An arginine projects from a helix of the target, a PqqD family protein from an Acidobacteriota bacterium, and meets the CDR1 and CDR2 loops of a nanobody. CDR3 lies along a neighbouring strand. All structures and effects on binding here are computed, not measured, and may be mistaken.

Target sequence: MAELRIADHAHSVRMDDQVIVADMRSGRYLGLDDVGARVWDLIGEGATRACIVERLSAEYDVAAGVLERDVQRLLQDLLRRRLVECAS

Starting nanobody: QVQLVESGGGLVQAGGSLRLSCAASERIADFYAMGWFRQAPGKEREFVAAIYSDGGSTDYADSVKGRFTISRDNNKNTISLQMNSLKPEDTAVYYCAATETFVLAGRLRKYGHWGQGTQVTVSS

Predicted structure:
């Protein structure tokens, strides 16, 4: 079961409930709404993909299929941007 | 400021095809999502299709599934909407939109950048 971690060159700035995540090598960034910011926090705490979906399902009133799809999409985007890495 | 410019609209007979294009002034790989919305006279703007930066996954409104295909070209810095089997109810102004921010789909979509729109008219 792959564990995720925040890349060393990825830095975040919290602005209210939202987070901006920047790749410090390129200066490129991604914005995260309150739910995305929660995903980011859980990755920083060492959560697995399955744990993230489970925790968000308990915290937000959103259809389970929508939540899982959107979390998966976000995680794939964070991996593609190399803002997040597999910890294996 | 991000600018999005649509092209490719026009008049077409029912059953025909059109291809819309949207050119962006910024790298489209930097957006979380880009998409197409449409607004018919007297109706609210509605979602048509989206493409995401996760590797190019896509979403479609039920009314266009199987007929419309969204795609992107990072080299040309454009997205496109191929519209096949057009129906009179597809008549609308089509808008290109983009966002740099993840937003959970179960909430209202918040696209921060919009084009001026291109008219598509499908005659019976």
């Amino acid at each position: 079961m792959a564990e995720l971690r925040i890349a060393d060159h990825a830095h975040s700035v919290r602005m209210d409930d939202q987070v901006i995540v920047a790749d410090m090598r390129s200066g490129r960034y991604l914005g995260l709404d309150d739910v995305g910011a929660r995903v980011w926090d859980l990755i920083g705490e060492g959560a697995t993909r399955a744990c993230i979906v489970e925790r968000l399902s308990a915290e937000y009133d959103v259809a389970a299929g929508v939540l899982e799809r959107d979390v998966q999409r976000l995680l794939q985007d964070l991996l593609r941007r190399r803002l997040v890495e597999c910890a294996s | 400021q991000v600018q999005l410019v649509e092209s490719g609209g026009g008049l077409v007979q029912a059953g025909g095809s059109l291809r819309l294009s949207c050119a962006a002034s910024e790298r489209i790989a930097d957006f979380y999502a880009m998409g197409w919305f449409r607004q018919a006279p007297g109706k609210e703007r509605e979602f048509v299709a989206a493409i995401y930066s996760d590797g190019g996954s896509t979403d479609y409104a039920d009314s266009v599934k199987g007929r419309f295909t969204i795609s992107r070209d990072n080299n040309k810095n454009t997205i496109s909407l191929q519209m096949n089997s057009l129906k009179p109810e597809d008549t609308a102004v089509y808008y290109c939109a983009a966002t740099e921010t993840f937003v959970l789909a179960g909430r209202l979509r918040k696209y921060g950048h919009w084009g001026q729109g291109t008219q598509v008219t499908v005659s019976s």

Numbering is sequential along each chain, with no antibody scheme. Mutations are always in the nanobody, and the working design is the best one so far.

## Lysine at 52

What does Y52K do in CDR2, where Tyr52 rests against the target's Arg73? It is predicted to impair binding severely. No reliable pose emerges, probably because an aromatic ring suits arginine's flat, charged end and a lysine does not.

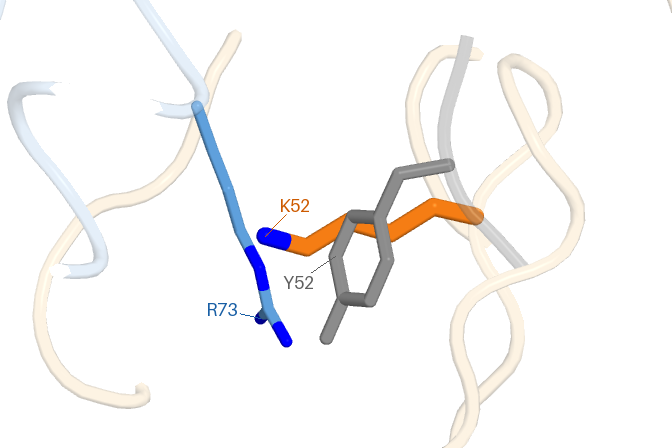
Y52K beside Arg73, with the old side chain gray, the new one orange and target residues blue. The close-ups each come from a single predicted structure, whose polar contacts are dashed; some don't hold up in repeat predictions, and the text doesn't count them.

## Positions 30 and 101

How does D30G/T101N fare, given that Asp30 in CDR1 forms a salt bridge with the target's Arg28 and Thr101 in CDR3 lies against its Gly31 and Leu32? The mutant comes out far behind in the prediction, with no dependable placement. Glycine cannot keep the bridge, but either mutation could be responsible.

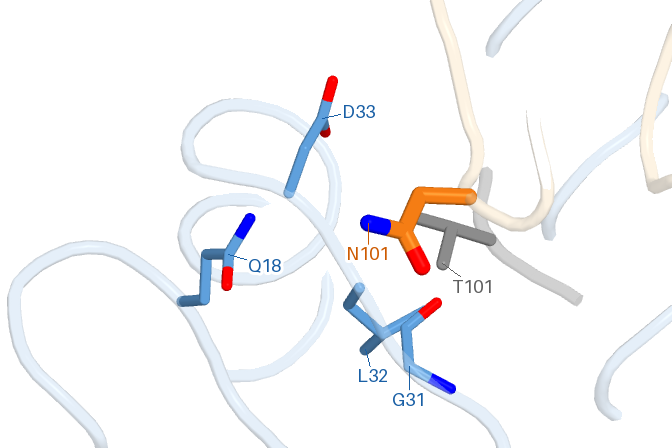
T101N with the target's Gly31, Leu32 and Asp33.

## Phenylalanine at 32

Tyr32 in CDR1 touches the target's Leu30, Arg73, Leu74 and Asp77, so what follows when Y32F removes its hydroxyl? The mutant underperforms in silico. Phe32 keeps only the Leu30 contact, suggesting that tyrosine's polar tip helps it reach the charged helix.

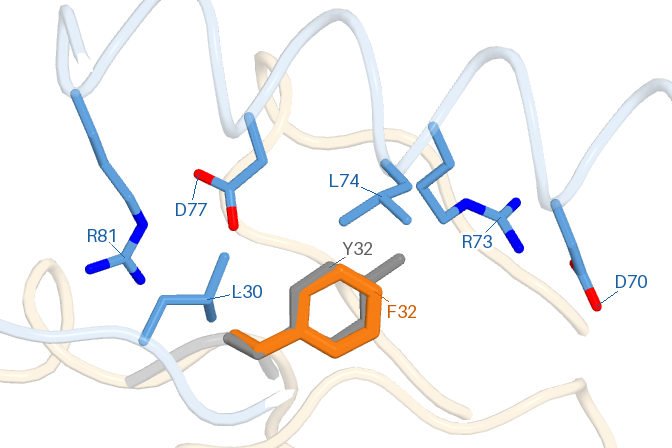
Y32F among the target's Leu30, Arg73, Leu74 and Asp77.

## Positions 32 and 107

What about Y32Q/R107K, which replaces that same tyrosine and the CDR3 arginine paired with the target's Asp34? Predicted binding is greatly impaired, and the pose becomes uncertain. Lysine keeps the charge, so the lost ring is a plausible cause, though the pair leaves this open.

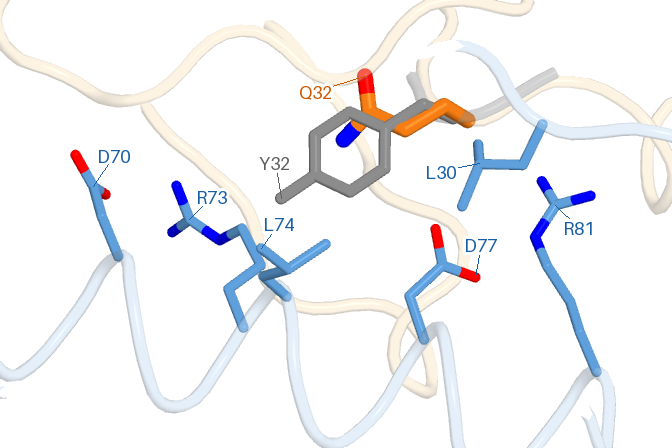
Y32Q with the target's Leu30, Arg73, Leu74 and Asp77.

## Glutamine at 27

Arg27 in CDR1 leans on the target's Arg28 despite their like charges; how does R27Q compare? It comes out behind in the prediction. Gln27 hydrogen-bonds to Arg28, but arginines can stack, and that packing may be worth more.

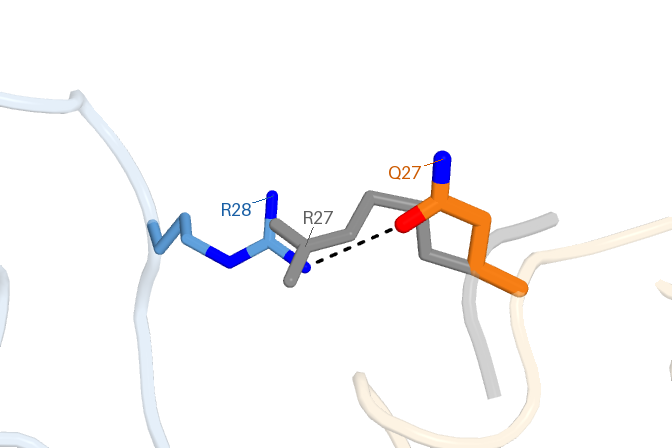
R27Q beside the target's Arg28.

## Glutamine at 54

What happens with D54Q, at a CDR2 aspartate lying against the target's Arg73? The mutant underperforms badly in silico and has no trustworthy pose. A short, negative side chain may suit this arginine-rich helix better than a longer, neutral one.

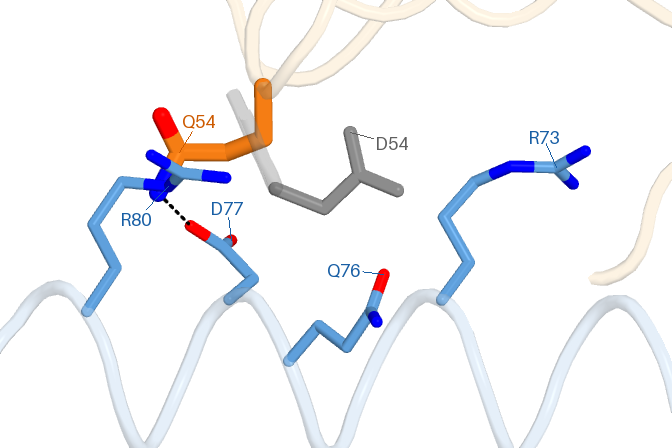
D54Q near the target's Arg73, Asp77 and Arg80.

## Phenylalanine at 27

How does R27F fare, putting a ring where Arg27 meets the target's Arg28? It is predicted to impair binding. Phe27 finds no lasting contact, and the nanobody's Asp30 and Tyr32 lose some packing. As with glutamine, removing the charge may not repay the lost arginine contact.

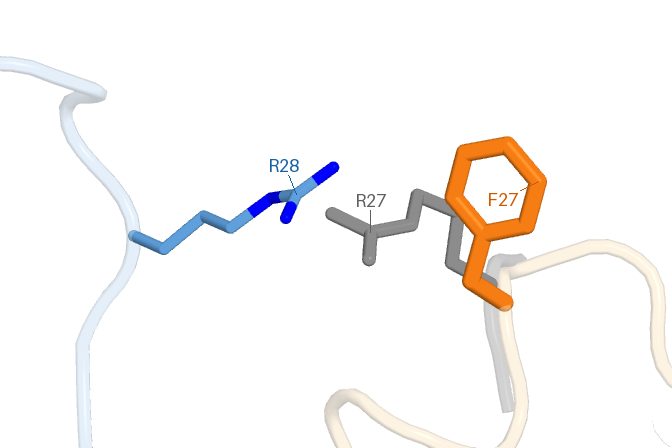
R27F beside the target's Arg28.

## Positions 57 and 101

Ser57 in CDR2 hydrogen-bonds to the target's Arg73 and Thr101 lies on its Gly31 and Leu32, so what does S57I/T101Y do? The prediction puts it far behind, without a credible pose. Isoleucine lacks the hydroxyl and tyrosine may crowd the strand, but their effects cannot be separated.

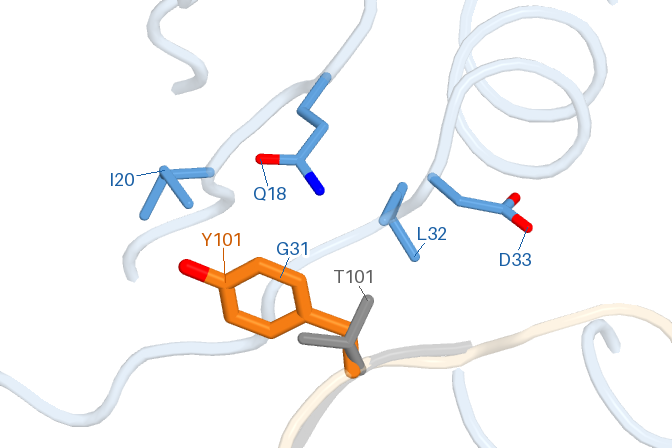
T101Y with the target's Gly31, Leu32 and Asp33.

## Histidine at 103

What comes of V103H in CDR3, where valine only grazes the target's Asp33 and Asp70? It is predicted to improve binding and becomes the working design. His103 settles against Asp33, and its polar ring probably suits these acidic surroundings better than valine does.

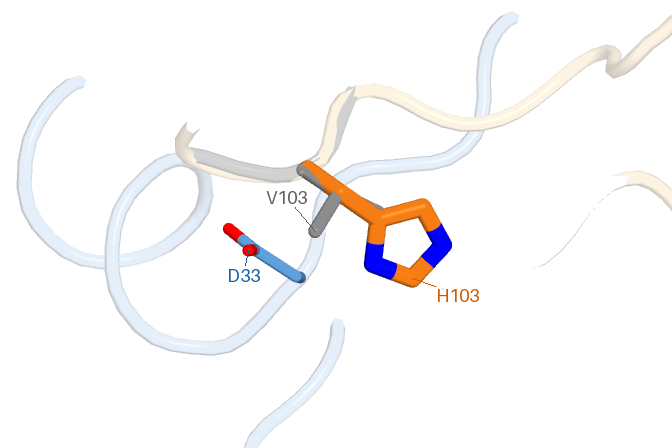
V103H beside the target's Asp33.

## Lysine at 52 with His103

With His103 present and Tyr52 still against the target's Arg73, how does Y52K fare? It falls far behind the working design in the prediction. Again there is no reliable pose, so the CDR3 change apparently cannot compensate for the ring.

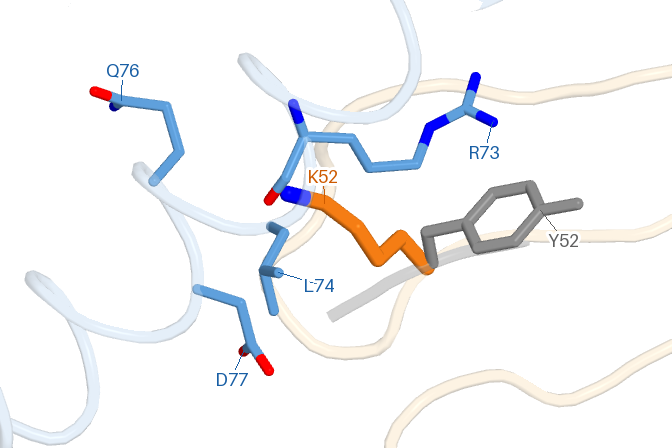
Y52K laid onto the earlier design's pose, near the target's Arg73 and Asp77.

## Histidine at 100, serine at 102

Glu100 touches the target's Tyr29 and bonds to its Gly31 backbone. Phe102 makes backbone bonds with the target's Gly31 and Asp33 and packs among its Leu32, Val35, Gly36, Asp70 and Leu74. What does E100H/F102S do in CDR3?

It outperforms the working design in silico, and both mutations are carried forward. His100 keeps the glutamate's contacts. Ser102 retains the Gly31 bond and hydrogen-bonds to both the backbone and side chain of Asp33. The nanobody's Leu104 now reaches the target's Leu74, while Tyr32 loses its helix contacts. The loop may sit better this way, or shedding a negative charge may help; neither mutation alone can take the credit.

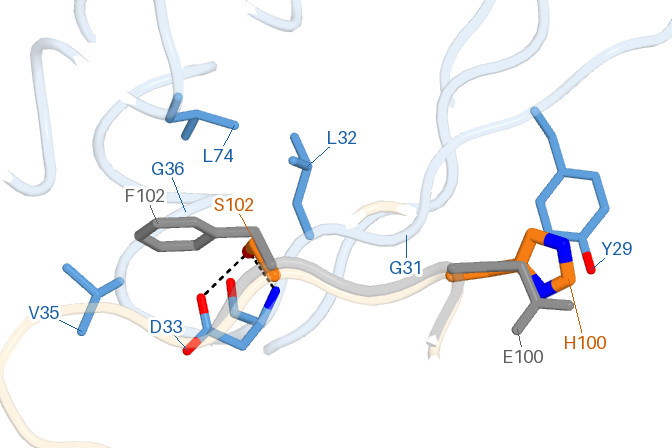
E100H/F102S with the target's Tyr29, Gly31, Leu32, Asp33 and Leu74.

## Positions 59 and 107

What results from D59A/R107H, when Asp59 in CDR2 forms salt bridges with the target's Arg69 and Arg73, and Arg107 with its Asp34? A large impairment of binding is predicted. Neither replacement holds a lasting contact, so the lost charge pairs are the likely cause, in unknown shares.

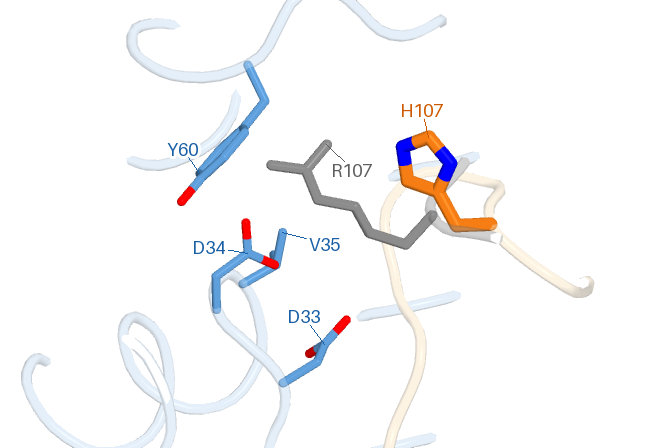
R107H near the target's Asp34 and Val35.

## Glycine at 100, tryptophan at 102

His100 touches the target's Tyr29 and Ser102 hydrogen-bonds to its Asp33; how does H100G/S102W compare? It underperforms by a wide margin in silico. Trp102 packs much as phenylalanine did, but Gly100 loses Tyr29, and the nanobody's Leu104 loses its hold on the target's Asp33 and Leu74. Bulk may displace the loop, or glycine may loosen it.

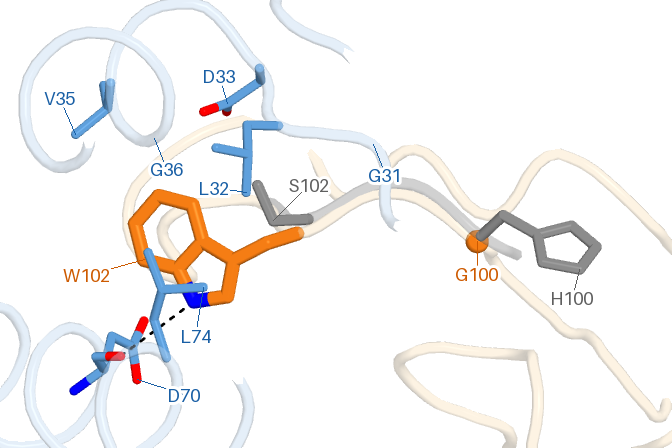
H100G/S102W with the target's Gly31, Asp33, Val35, Asp70 and Leu74.

## Positions 30 and 52

What does D30Q/Y52D do, with Asp30 bridging to the target's Arg28 and Tyr52 resting on its Arg73? The mutant trails far behind in the prediction and cannot be placed reliably. It gives up both a charge pair and a ring, and either loss might suffice.

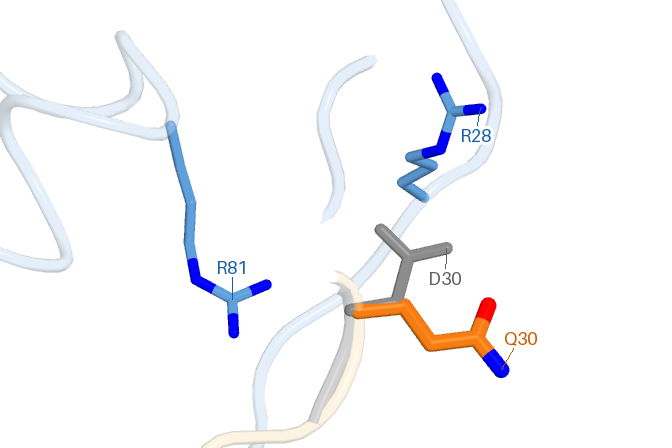
D30Q laid onto the earlier design's pose, with the target's Arg28 and Arg81.

## Positions 54 and 59

Asp54 lies against the target's Arg73 and Asp59 pairs with its Arg69 and Arg73, so how does D54E/D59W fare? It is predicted to impair binding sharply, leaving no convincing pose. Glutamate keeps the charge but adds length, and tryptophan cannot form salt bridges; both may contribute.

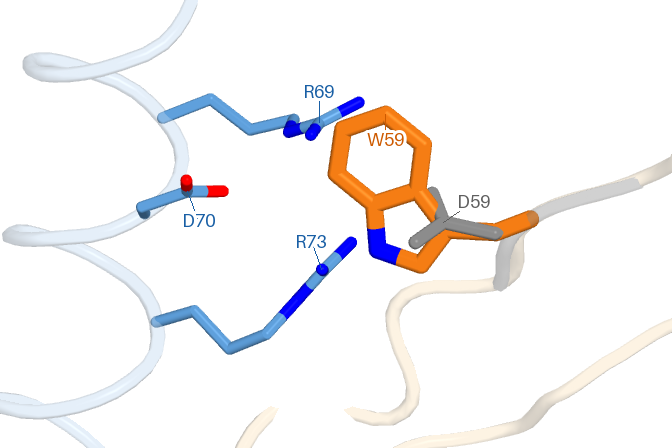
D59W laid onto the earlier design's pose, with the target's Arg69 and Arg73.

## Threonine at 52

What if Y52T sets a small, neutral residue where tyrosine meets the target's Arg73? The mutant underperforms heavily in silico. Its pose is uncertain, which suggests that lysine's charge was not the whole problem and that the ring matters.

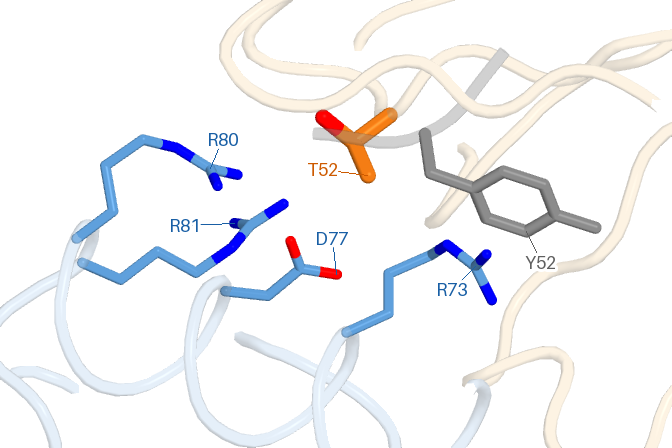
Y52T near the target's Arg73 and Asp77.

## Glutamate at 52

And Y52E, which trades the ring against the target's Arg73 for an acid? It comes out far behind in the prediction. Glu52 scarcely reaches Arg73. The nanobody's Asp54 leaves that arginine for the target's Arg80, and Asp59 loses its bridge to Arg69. Opposite charge seems a poor substitute for tyrosine's broad face.

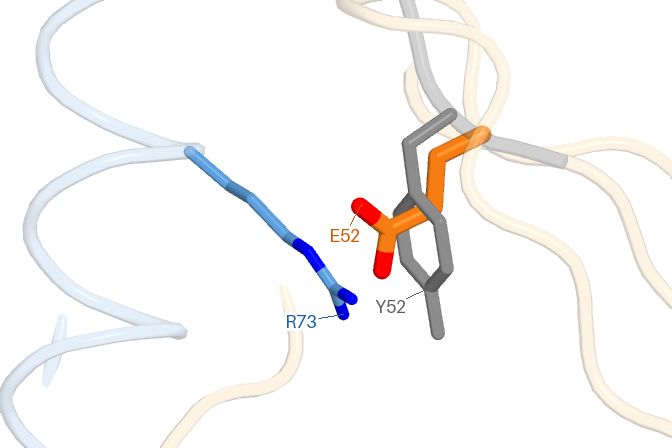
Y52E beside the target's Arg73.

## What the target wants

The best design carries E100H/F102S/V103H and comes out far ahead of the start in the prediction, with a confidently modelled interface.

Its sequence: QVQLVESGGGLVQAGGSLRLSCAASERIADFYAMGWFRQAPGKEREFVAAIYSDGGSTDYADSVKGRFTISRDNNKNTISLQMNSLKPEDTAVYYCAATHTSHLAGRLRKYGHWGQGTQVTVSS

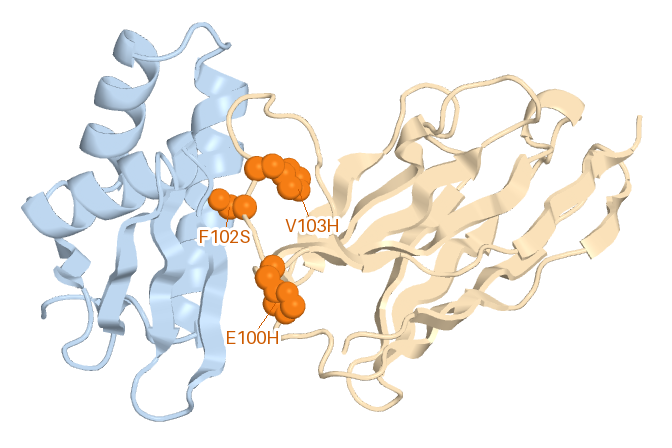
The final complex, with the target pale blue, the nanobody pale orange and side chains that differ from the start as orange spheres.

Around the target's Arg73, the predictions favor an aromatic Tyr52, a short, acidic Asp54, a hydrogen-bonding Ser57 and an Asp59 that also reaches the target's Arg69. In CDR1 they favor Arg27 and Asp30 against the target's Arg28, and tyrosine at 32.

In CDR3 they favor backbone pairing with the target's Gly31, histidines at 100 and 103, a compact Thr101 and a small, polar Ser102. Leu104 supplies hydrophobic packing on the target's Val35 and Leu74, and Arg107 pairs with its Asp34. Evidence for nanobody positions 30, 57, 59, 100, 101, 102 and 107 comes only from paired mutations, and Leu104 is never varied.

The predictions argue against removing the ring at 52, neutralizing the charged residues that face the target's arginines and Asp34, and combining glycine at 100 with tryptophan at 102.